Nanobody mutations against a DUF6848 domain-containing protein

A helical phenylalanine, surrounded by side chains of the starting nanobody, marked the binding site on the DUF6848 domain-containing protein of Deinococcus cellulosilyticus. All structures and binding effects described here were inferred by computation, and none was measured.

Target sequence: MLKTTVIQINDDTNDTTHEFTFREPTTPVVSRYFSMAGKNLPKASHEFCNDTIVPEQKDQWLNVLQTKPGYAVQAANRMLDLLGYGAETKKIERPTGSNKESA

Starting nanobody, numbered sequentially along the chain: QVQLQESGGGLVQAGGSLRLSCAASGTTWPNNFMGWYRQAPGKEREFVAAIVRRGGTYYADSVKGRFTISRDNAKNTVYLQMNSLKPEDTAVYYCAVLGTMLFWNVWRIYWGQGTQVTVSS

In silico complex, binder last:
Amino acid sequence: MLKTTVIQINDDTNDTTHEFTFREPTTPVVSRYFSMAGKNLPKASHEFCNDTIVPEQKDQWLNVLQTKPGYAVQAANRMLDLLGYGAETKKIERPTGSNKESA
Amino acid sequence: QVQLQESGGGLVQAGGSLRLSCAASGTTWPNNFMGWYRQAPGKEREFVAAIVRRGGTYYADSVKGRFTISRDNAKNTVYLQMNSLKPEDTAVYYCAVLGTMLFWNVWRIYWGQGTQVTVSS
Repeated sequence: MLKTTVIQINDDTNDTTHEFTFREPTTPVVSRYFSMAGKNLPKASHEFCNDTIVPEQKDQWLNVLQTKPGYAVQAANRMLDLLGYGAETKKIERPTGSNKESA
Repeated sequence: QVQLQESGGGLVQAGGSLRLSCAASGTTWPNNFMGWYRQAPGKEREFVAAIVRRGGTYYADSVKGRFTISRDNAKNTVYLQMNSLKPEDTAVYYCAVLGTMLFWNVWRIYWGQGTQVTVSS
């Protein structure tokens, strides 16, 4: 149905790694994010992630955010970066030296 | 240190056009969005348009079809082409960049100084 993205988050405090799966945001979700981000980036990011986290991981996601609220900002930023490719064409730009393409 | 340099504001009659520019320097991370917000007197700053690094664009409903955002990644510059301007578009327009300076886990929005756009009827 909708495309999903797995985002890996390292929890250096507990020496653990979390993998969370987020659904592709709808246009209203993205529009609300940008409307709120100018006033309160952390809140905009938390709501963006809450609206896109797969239902089976929502409780786990919210538990992680109680101790590491900054992860929402990182996850939202990663999701926003991926929106430019569309779900079917997730290609990683090549490292330095040989990559002449620009976005 | 992130620096934003805006240009292109001014006075224009309703129905006219303006093009805003904002050059960003100092960010070391390519995963940012660039965009425009505006603030009219007595109102809260509101979202106008954003473009993510890889080209996706987003617009407030009030400007869709009239405004076009674009970016030049080589110059780290965002543009806002504003057509069919209305008196309601009168505001200070602020460039915004989501970025980080030298630290992976410190993301914030950086703001330009603002440029006045005045649309007379």

That phenylalanine, target F34, touched binder F33, F47, A50 and Y58. Binder R53 and R54 formed salt bridges with target D81, while CDR3 lay against target A37, L41, V73 and N77. Each design added binder mutations to the current lead, initially this nanobody.

Design 1. N31K/R53N replaced a CDR1 residue with a backbone hydrogen bond to target N77 and a CDR2 residue paired with target D81. Predicted stability was about the same, and neither mutation was kept. In a shifted pose, both new residues only grazed D81, suggesting that the original bonds were dispensable.

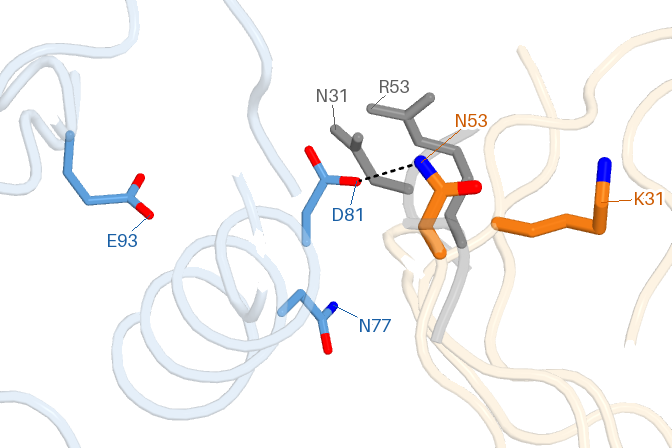
N31K/R53N near target N77 and D81, with old side chains gray, new ones orange and target residues blue. The close-ups each come from a single predicted structure, whose polar contacts are dashed; a bond that most other predictions lack is treated as absent in the text.

Design 2. Y58R/R108G changed a CDR2 tyrosine resting on target V30 and F34 and a CDR3 arginine brushing target L41. The pair was predicted to destabilize the complex and was dropped. Binder R58 kept both contacts and hydrogen-bonded to target S31, so the contacts did not explain the loss.

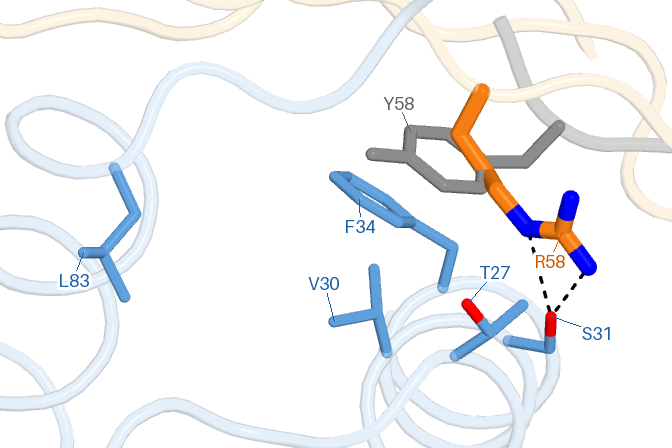
Y58R with target V30, S31 and F34.

Design 3. F33L/G55S altered the CDR1 ring on target F34 and a CDR2 glycine without steady contact. Modelling indicated a less stable complex, and the lead stood. The pose moved, binder L33 lay on target N77 and L80, and CDR3 lost packing on target A37 and L41. Leucine may have filled the ring's space poorly.

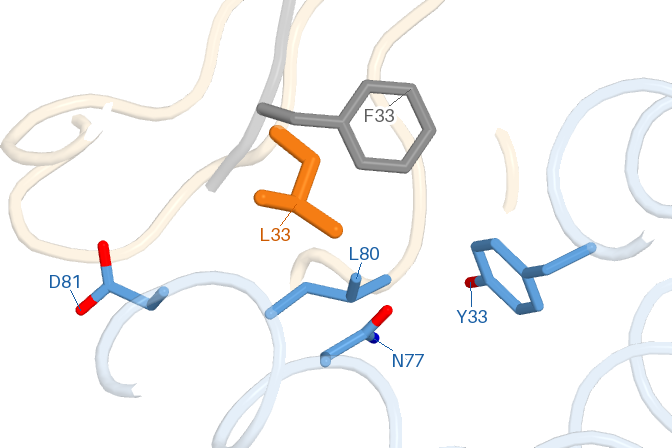
F33L near target N77 and L80, with the old binder laid onto the new pose.

Design 4. G56K/Y58L acted in CDR2, where the glycine skimmed target G84 and the tyrosine covered target V30 and F34. A large destabilization was predicted, and the pair was discarded. No reliable pose emerged to show whether the added charge or the lost ring mattered more.

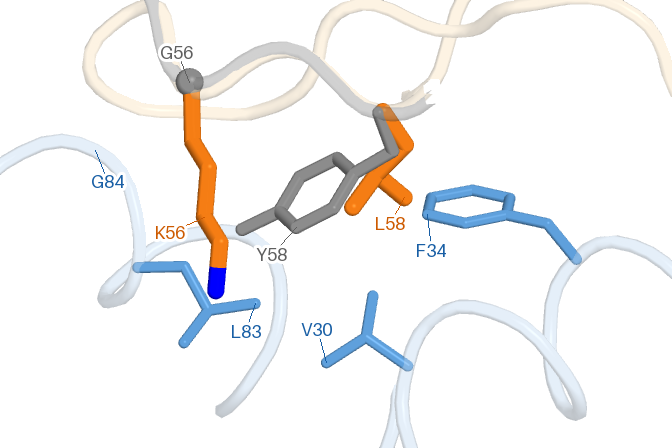
G56K/Y58L laid onto the earlier pose, near target V30, F34, L83 and G84.

Design 5. P30S/F33W, both in CDR1, replaced a proline without steady contact and the ring on target F34. The pair was predicted to stabilize the complex and became the current lead. Binder W33 packed on target Y33 and F34 and hydrogen-bonded to Y33, while binder S30 made no lasting contact. The indole's larger surface and NH donor plausibly helped, although removing proline could also have contributed.

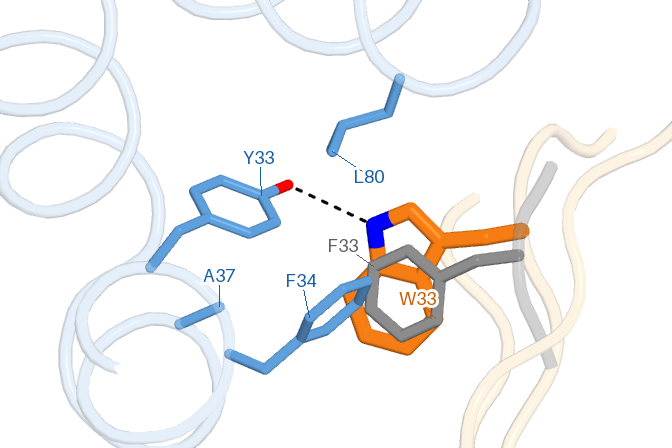
F33W with target Y33, F34, A37 and L80.

Design 6. L102G/N105G removed two CDR3 side chains that had no consistent target contact. Computed stability hardly moved, and the lead was retained. The glycines also stayed clear, suggesting that these positions contributed little.

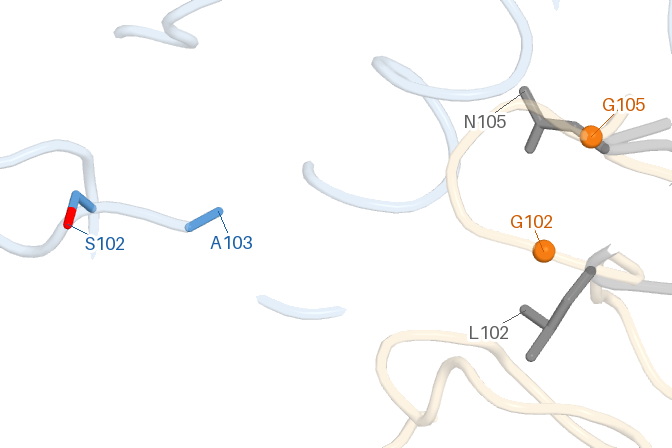
L102G/N105G with target S102 and A103.

Design 7. N32T/Y58R changed a CDR1 residue on target N77 and the tyrosine that now touched target V30, F34 and L80 and hydrogen-bonded to the L80 and G84 backbone. The pair was predicted to be neutral and was not adopted. Binder T32 barely reached N77, while R58 again touched V30 and F34 and bonded to target S31. The loss in design 2 may therefore have reflected R108G or the earlier background.

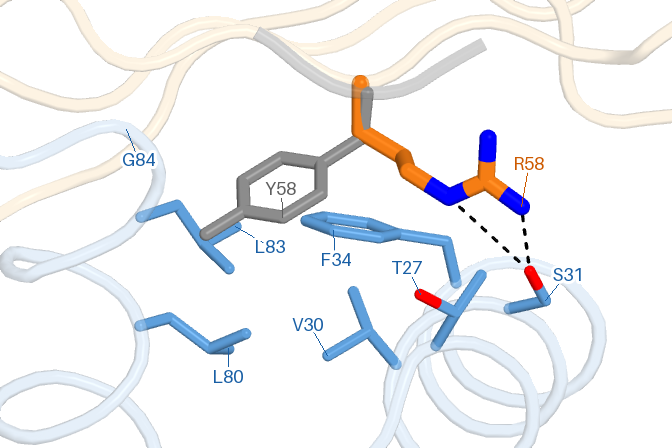
Y58R with target V30, S31, F34, L80 and G84.

Design 8. N32V/R54G replaced the asparagine on target N77 and a CDR2 arginine that packed on target D81 and Y85, with a salt bridge and backbone hydrogen bond to D81. No clear change in stability was predicted, so the lead remained. Binder V32 still packed on N77, but G54 only brushed the target, implying that this salt bridge added little.

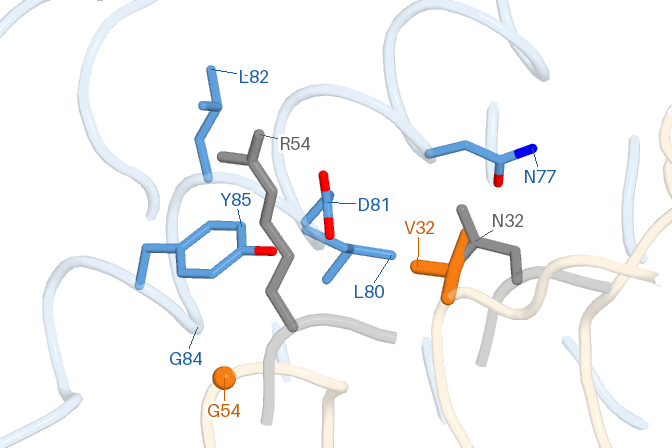
N32V/R54G with target N77, D81 and Y85.

Design 9. R54K/I109L exchanged the same arginine and a CDR3 isoleucine on target A37. The modelled complex was about as stable as the lead, which was kept. Binder K54 packed only on target Y85, and L109 made glancing contacts. Binder W33 gained contact with A37, possibly compensating.

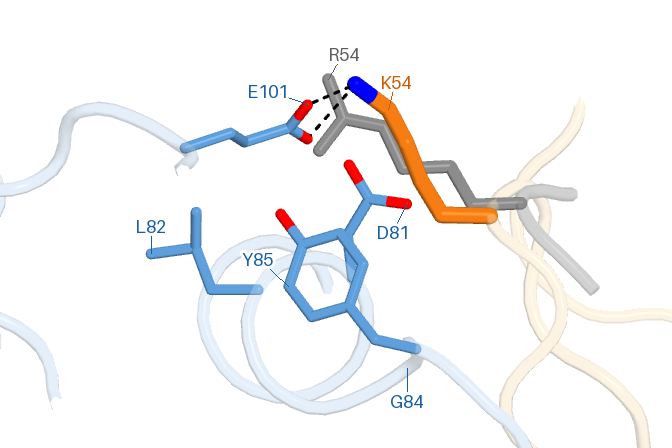
R54K with target D81 and Y85.

Design 10. A50W/W107Y changed a CDR2 alanine against target F34 and a CDR3 tryptophan on target V73. The pair was predicted to destabilize the complex severely and was set aside. The binder could not be placed with confidence. Tryptophan may have crowded F34, but W107Y was not excluded as a cause.

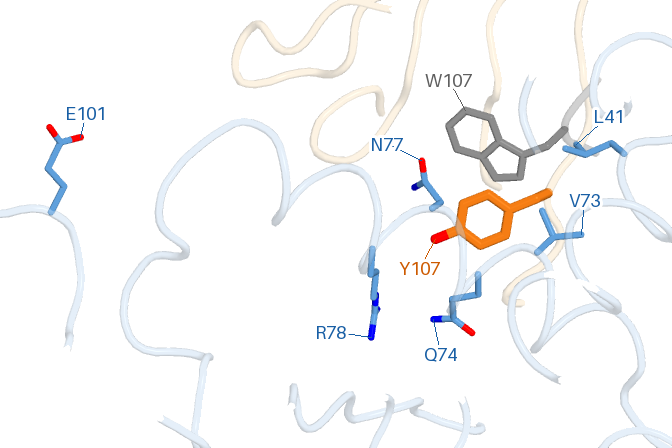
W107Y with target L41, V73 and N77.

Design 11. V52L/R54L replaced a CDR2 valine on target L80 and D81 and the arginine on D81 and Y85. Predicted stability stayed level, as did the choice of lead. The pose shifted, placing binder L52 on target L80 and L83 and binder L54 on Y85. Nonpolar packing apparently sufficed here.

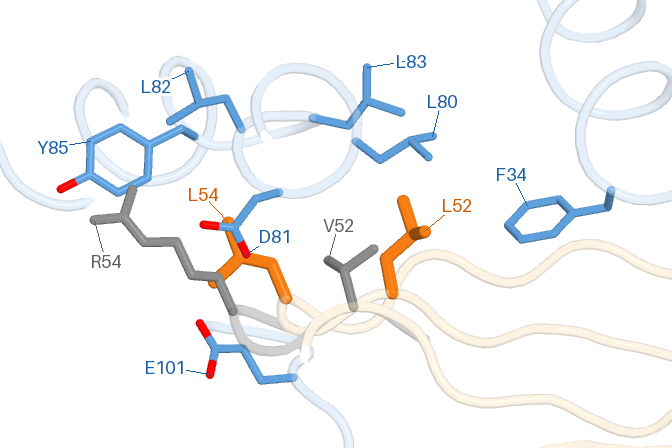
V52L/R54L with target L80, D81, L83 and Y85.

Design 12. Y58W/I109T altered the tyrosine spanning target V30, F34, L80 and G84 and the isoleucine on target A37. Destabilization was predicted, and neither mutation advanced. Binder W58 retained only V30 and F34, while T109 traded packing for a hydrogen bond to the A37 backbone. Either change could have been responsible.

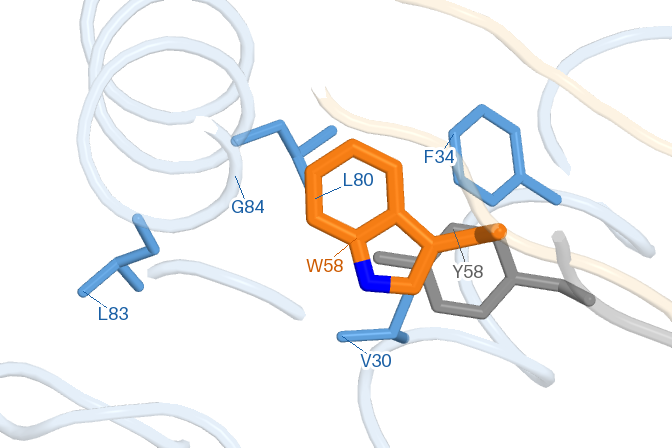
Y58W with target V30, F34, L80 and G84.

Design 13. A50K/I109L changed the residues on target F34 and A37, respectively. The calculation pointed to a far less stable complex, and the pair was rejected. No dependable pose was found. Because I109L had been tolerated in design 9, the likelier cause was a long, charged lysine pressed against F34.

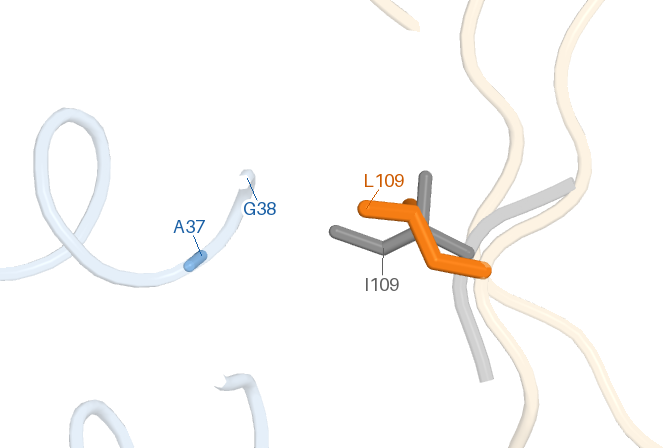
I109L laid onto the earlier pose, near target A37 and G38.

Design 14. G56P/Y58F replaced the glycine near target G84 and removed the hydroxyl from the tyrosine bonded to the target backbone. The predicted effect was neutral, and the lead was unchanged. Binder P56 packed on target L83 and G84, and F58 on target V30, F34 and L83. This packing may have offset the lost hydrogen bonds.

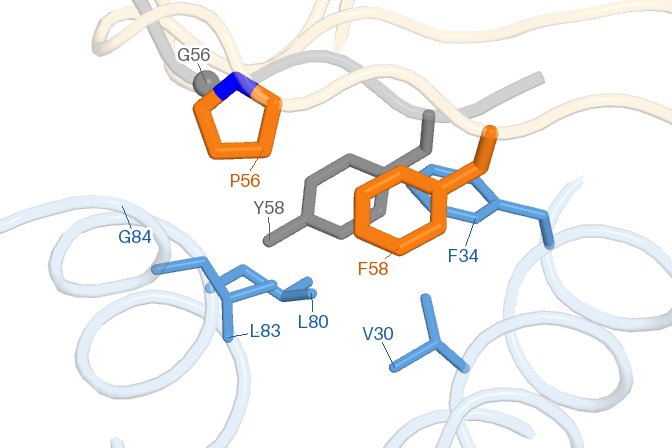
G56P/Y58F with target V30, F34, L83 and G84.

Design 15. W33M/R54Y replaced the tryptophan on target Y33 and F34 and the arginine on target D81 and Y85. These mutations were predicted to destabilize the complex and were not retained. In a shifted pose, binder M33 touched both rings without the hydrogen bond, and Y54 packed without a salt bridge. Since position 54 had tolerated other substitutions, losing the indole was the more probable cause.

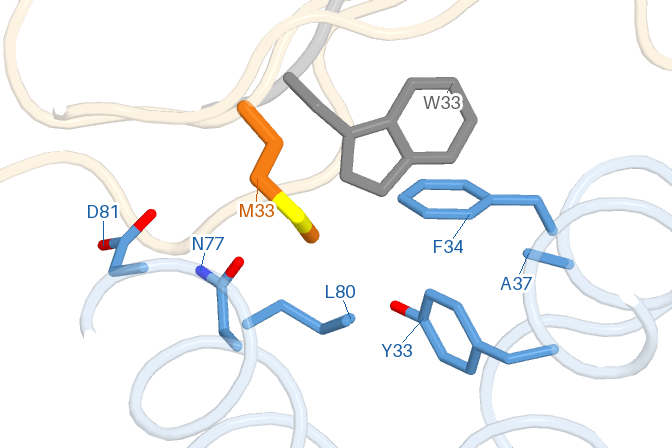
W33M with target Y33, F34 and L80.

Design 16. G56V/V106P changed the glycine skimming target G84 and a CDR3 valine without steady contact. Predicted to stabilize the complex, this design became the current lead. The pose shifted, bringing binder V56 and V52 onto target L83 and binder Y58 onto target T27. Nonpolar cover for L83 may have helped, though P106, still without steady contact, could have stiffened CDR3.

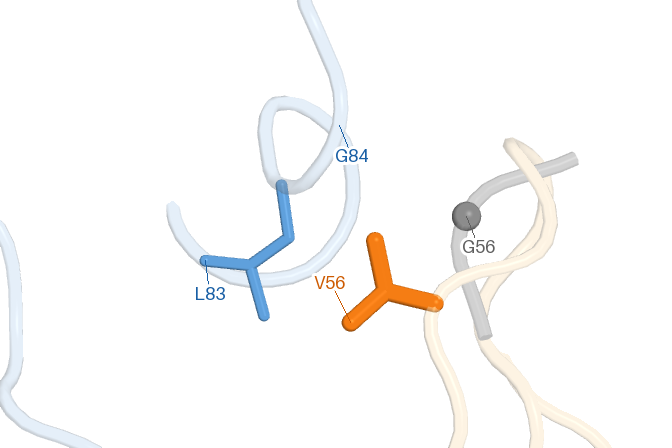
G56V with target L83 and G84.

Design 17. R54G/L98N replaced the arginine, now on target G84 and Y85 and bonded to the D81 backbone, and a CDR3 leucine on target L41 and N77. Computed stability fell, and the lead was kept. Binder N98 touched L41 and hydrogen-bonded to N77, while G54 barely met the target and binder V52 and V56 left L83. Asparagine may have suited L41 poorly, or R54 may have mattered more in this pose than in design 8.

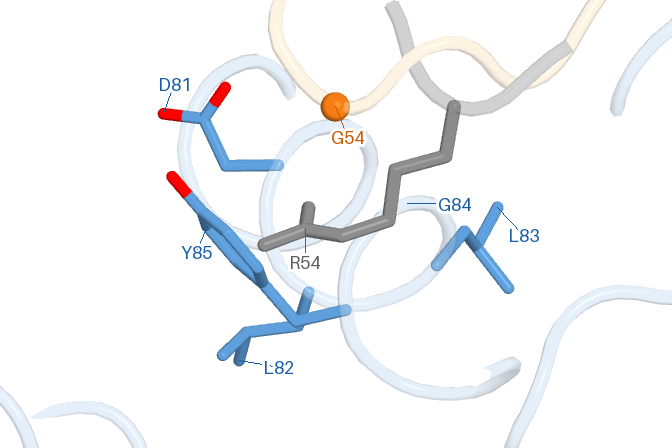
R54G with target D81, L83, G84 and Y85.

Design 18. R54A/Y58D changed that arginine and the tyrosine lying across target T27, V30, F34 and L83. The pair was predicted to destabilize the complex greatly and was dropped. No credible pose resulted. A short carboxylate would be expected to suit this largely nonpolar patch badly, although R54A may have contributed.

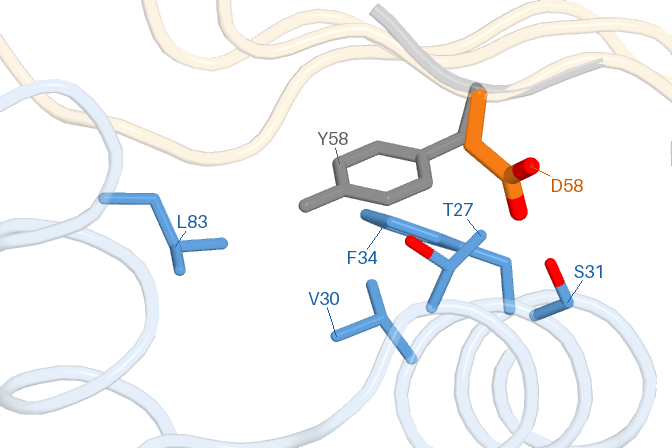
R54A/Y58D laid onto the earlier pose, showing Y58D near target T27, V30, F34 and L83.

Design 16 was the best overall, carrying P30S/F33W/G56V/V106P. It was predicted to form a more stable complex than the starting nanobody, with moderate confidence in the interface.

Final sequence: QVQLQESGGGLVQAGGSLRLSCAASGTTWSNNWMGWYRQAPGKEREFVAAIVRRGVTYYADSVKGRFTISRDNAKNTVYLQMNSLKPEDTAVYYCAVLGTMLFWNPWRIYWGQGTQVTVSS

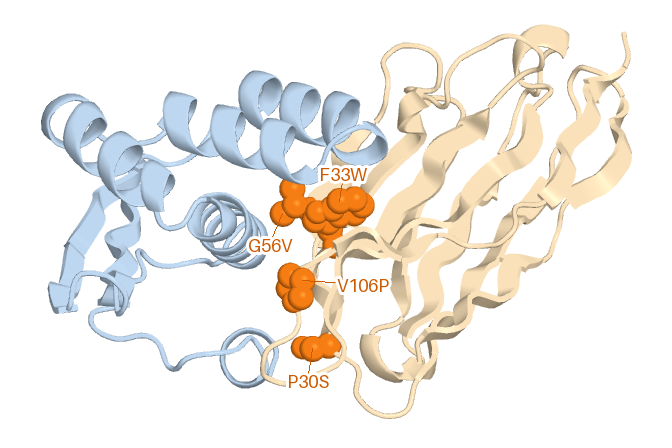
The final complex, with the target pale blue, the binder pale orange and mutated side chains as orange spheres.

Overall, the predictions favored close packing around target Y33, F34 and L83, though paired mutations left individual effects uncertain. The preferred binder had tryptophan at 33, a small residue at 50, compact nonpolar residues at 52 and 56, and tyrosine at 58, where phenylalanine and once arginine were tolerated. Nonpolar binder L98 and I109 covered target L41 and A37. Binder framework residues Y37, E44, F47 and W111 held target F34, G38 and K39 but were never varied. Salt bridges to target D81 appeared individually dispensable. The predictions argued against bulk or charge at 50, leucine or methionine at 33, and leucine or aspartate at 58, and more tentatively against lysine at 56 and polar residues at 98 or 109.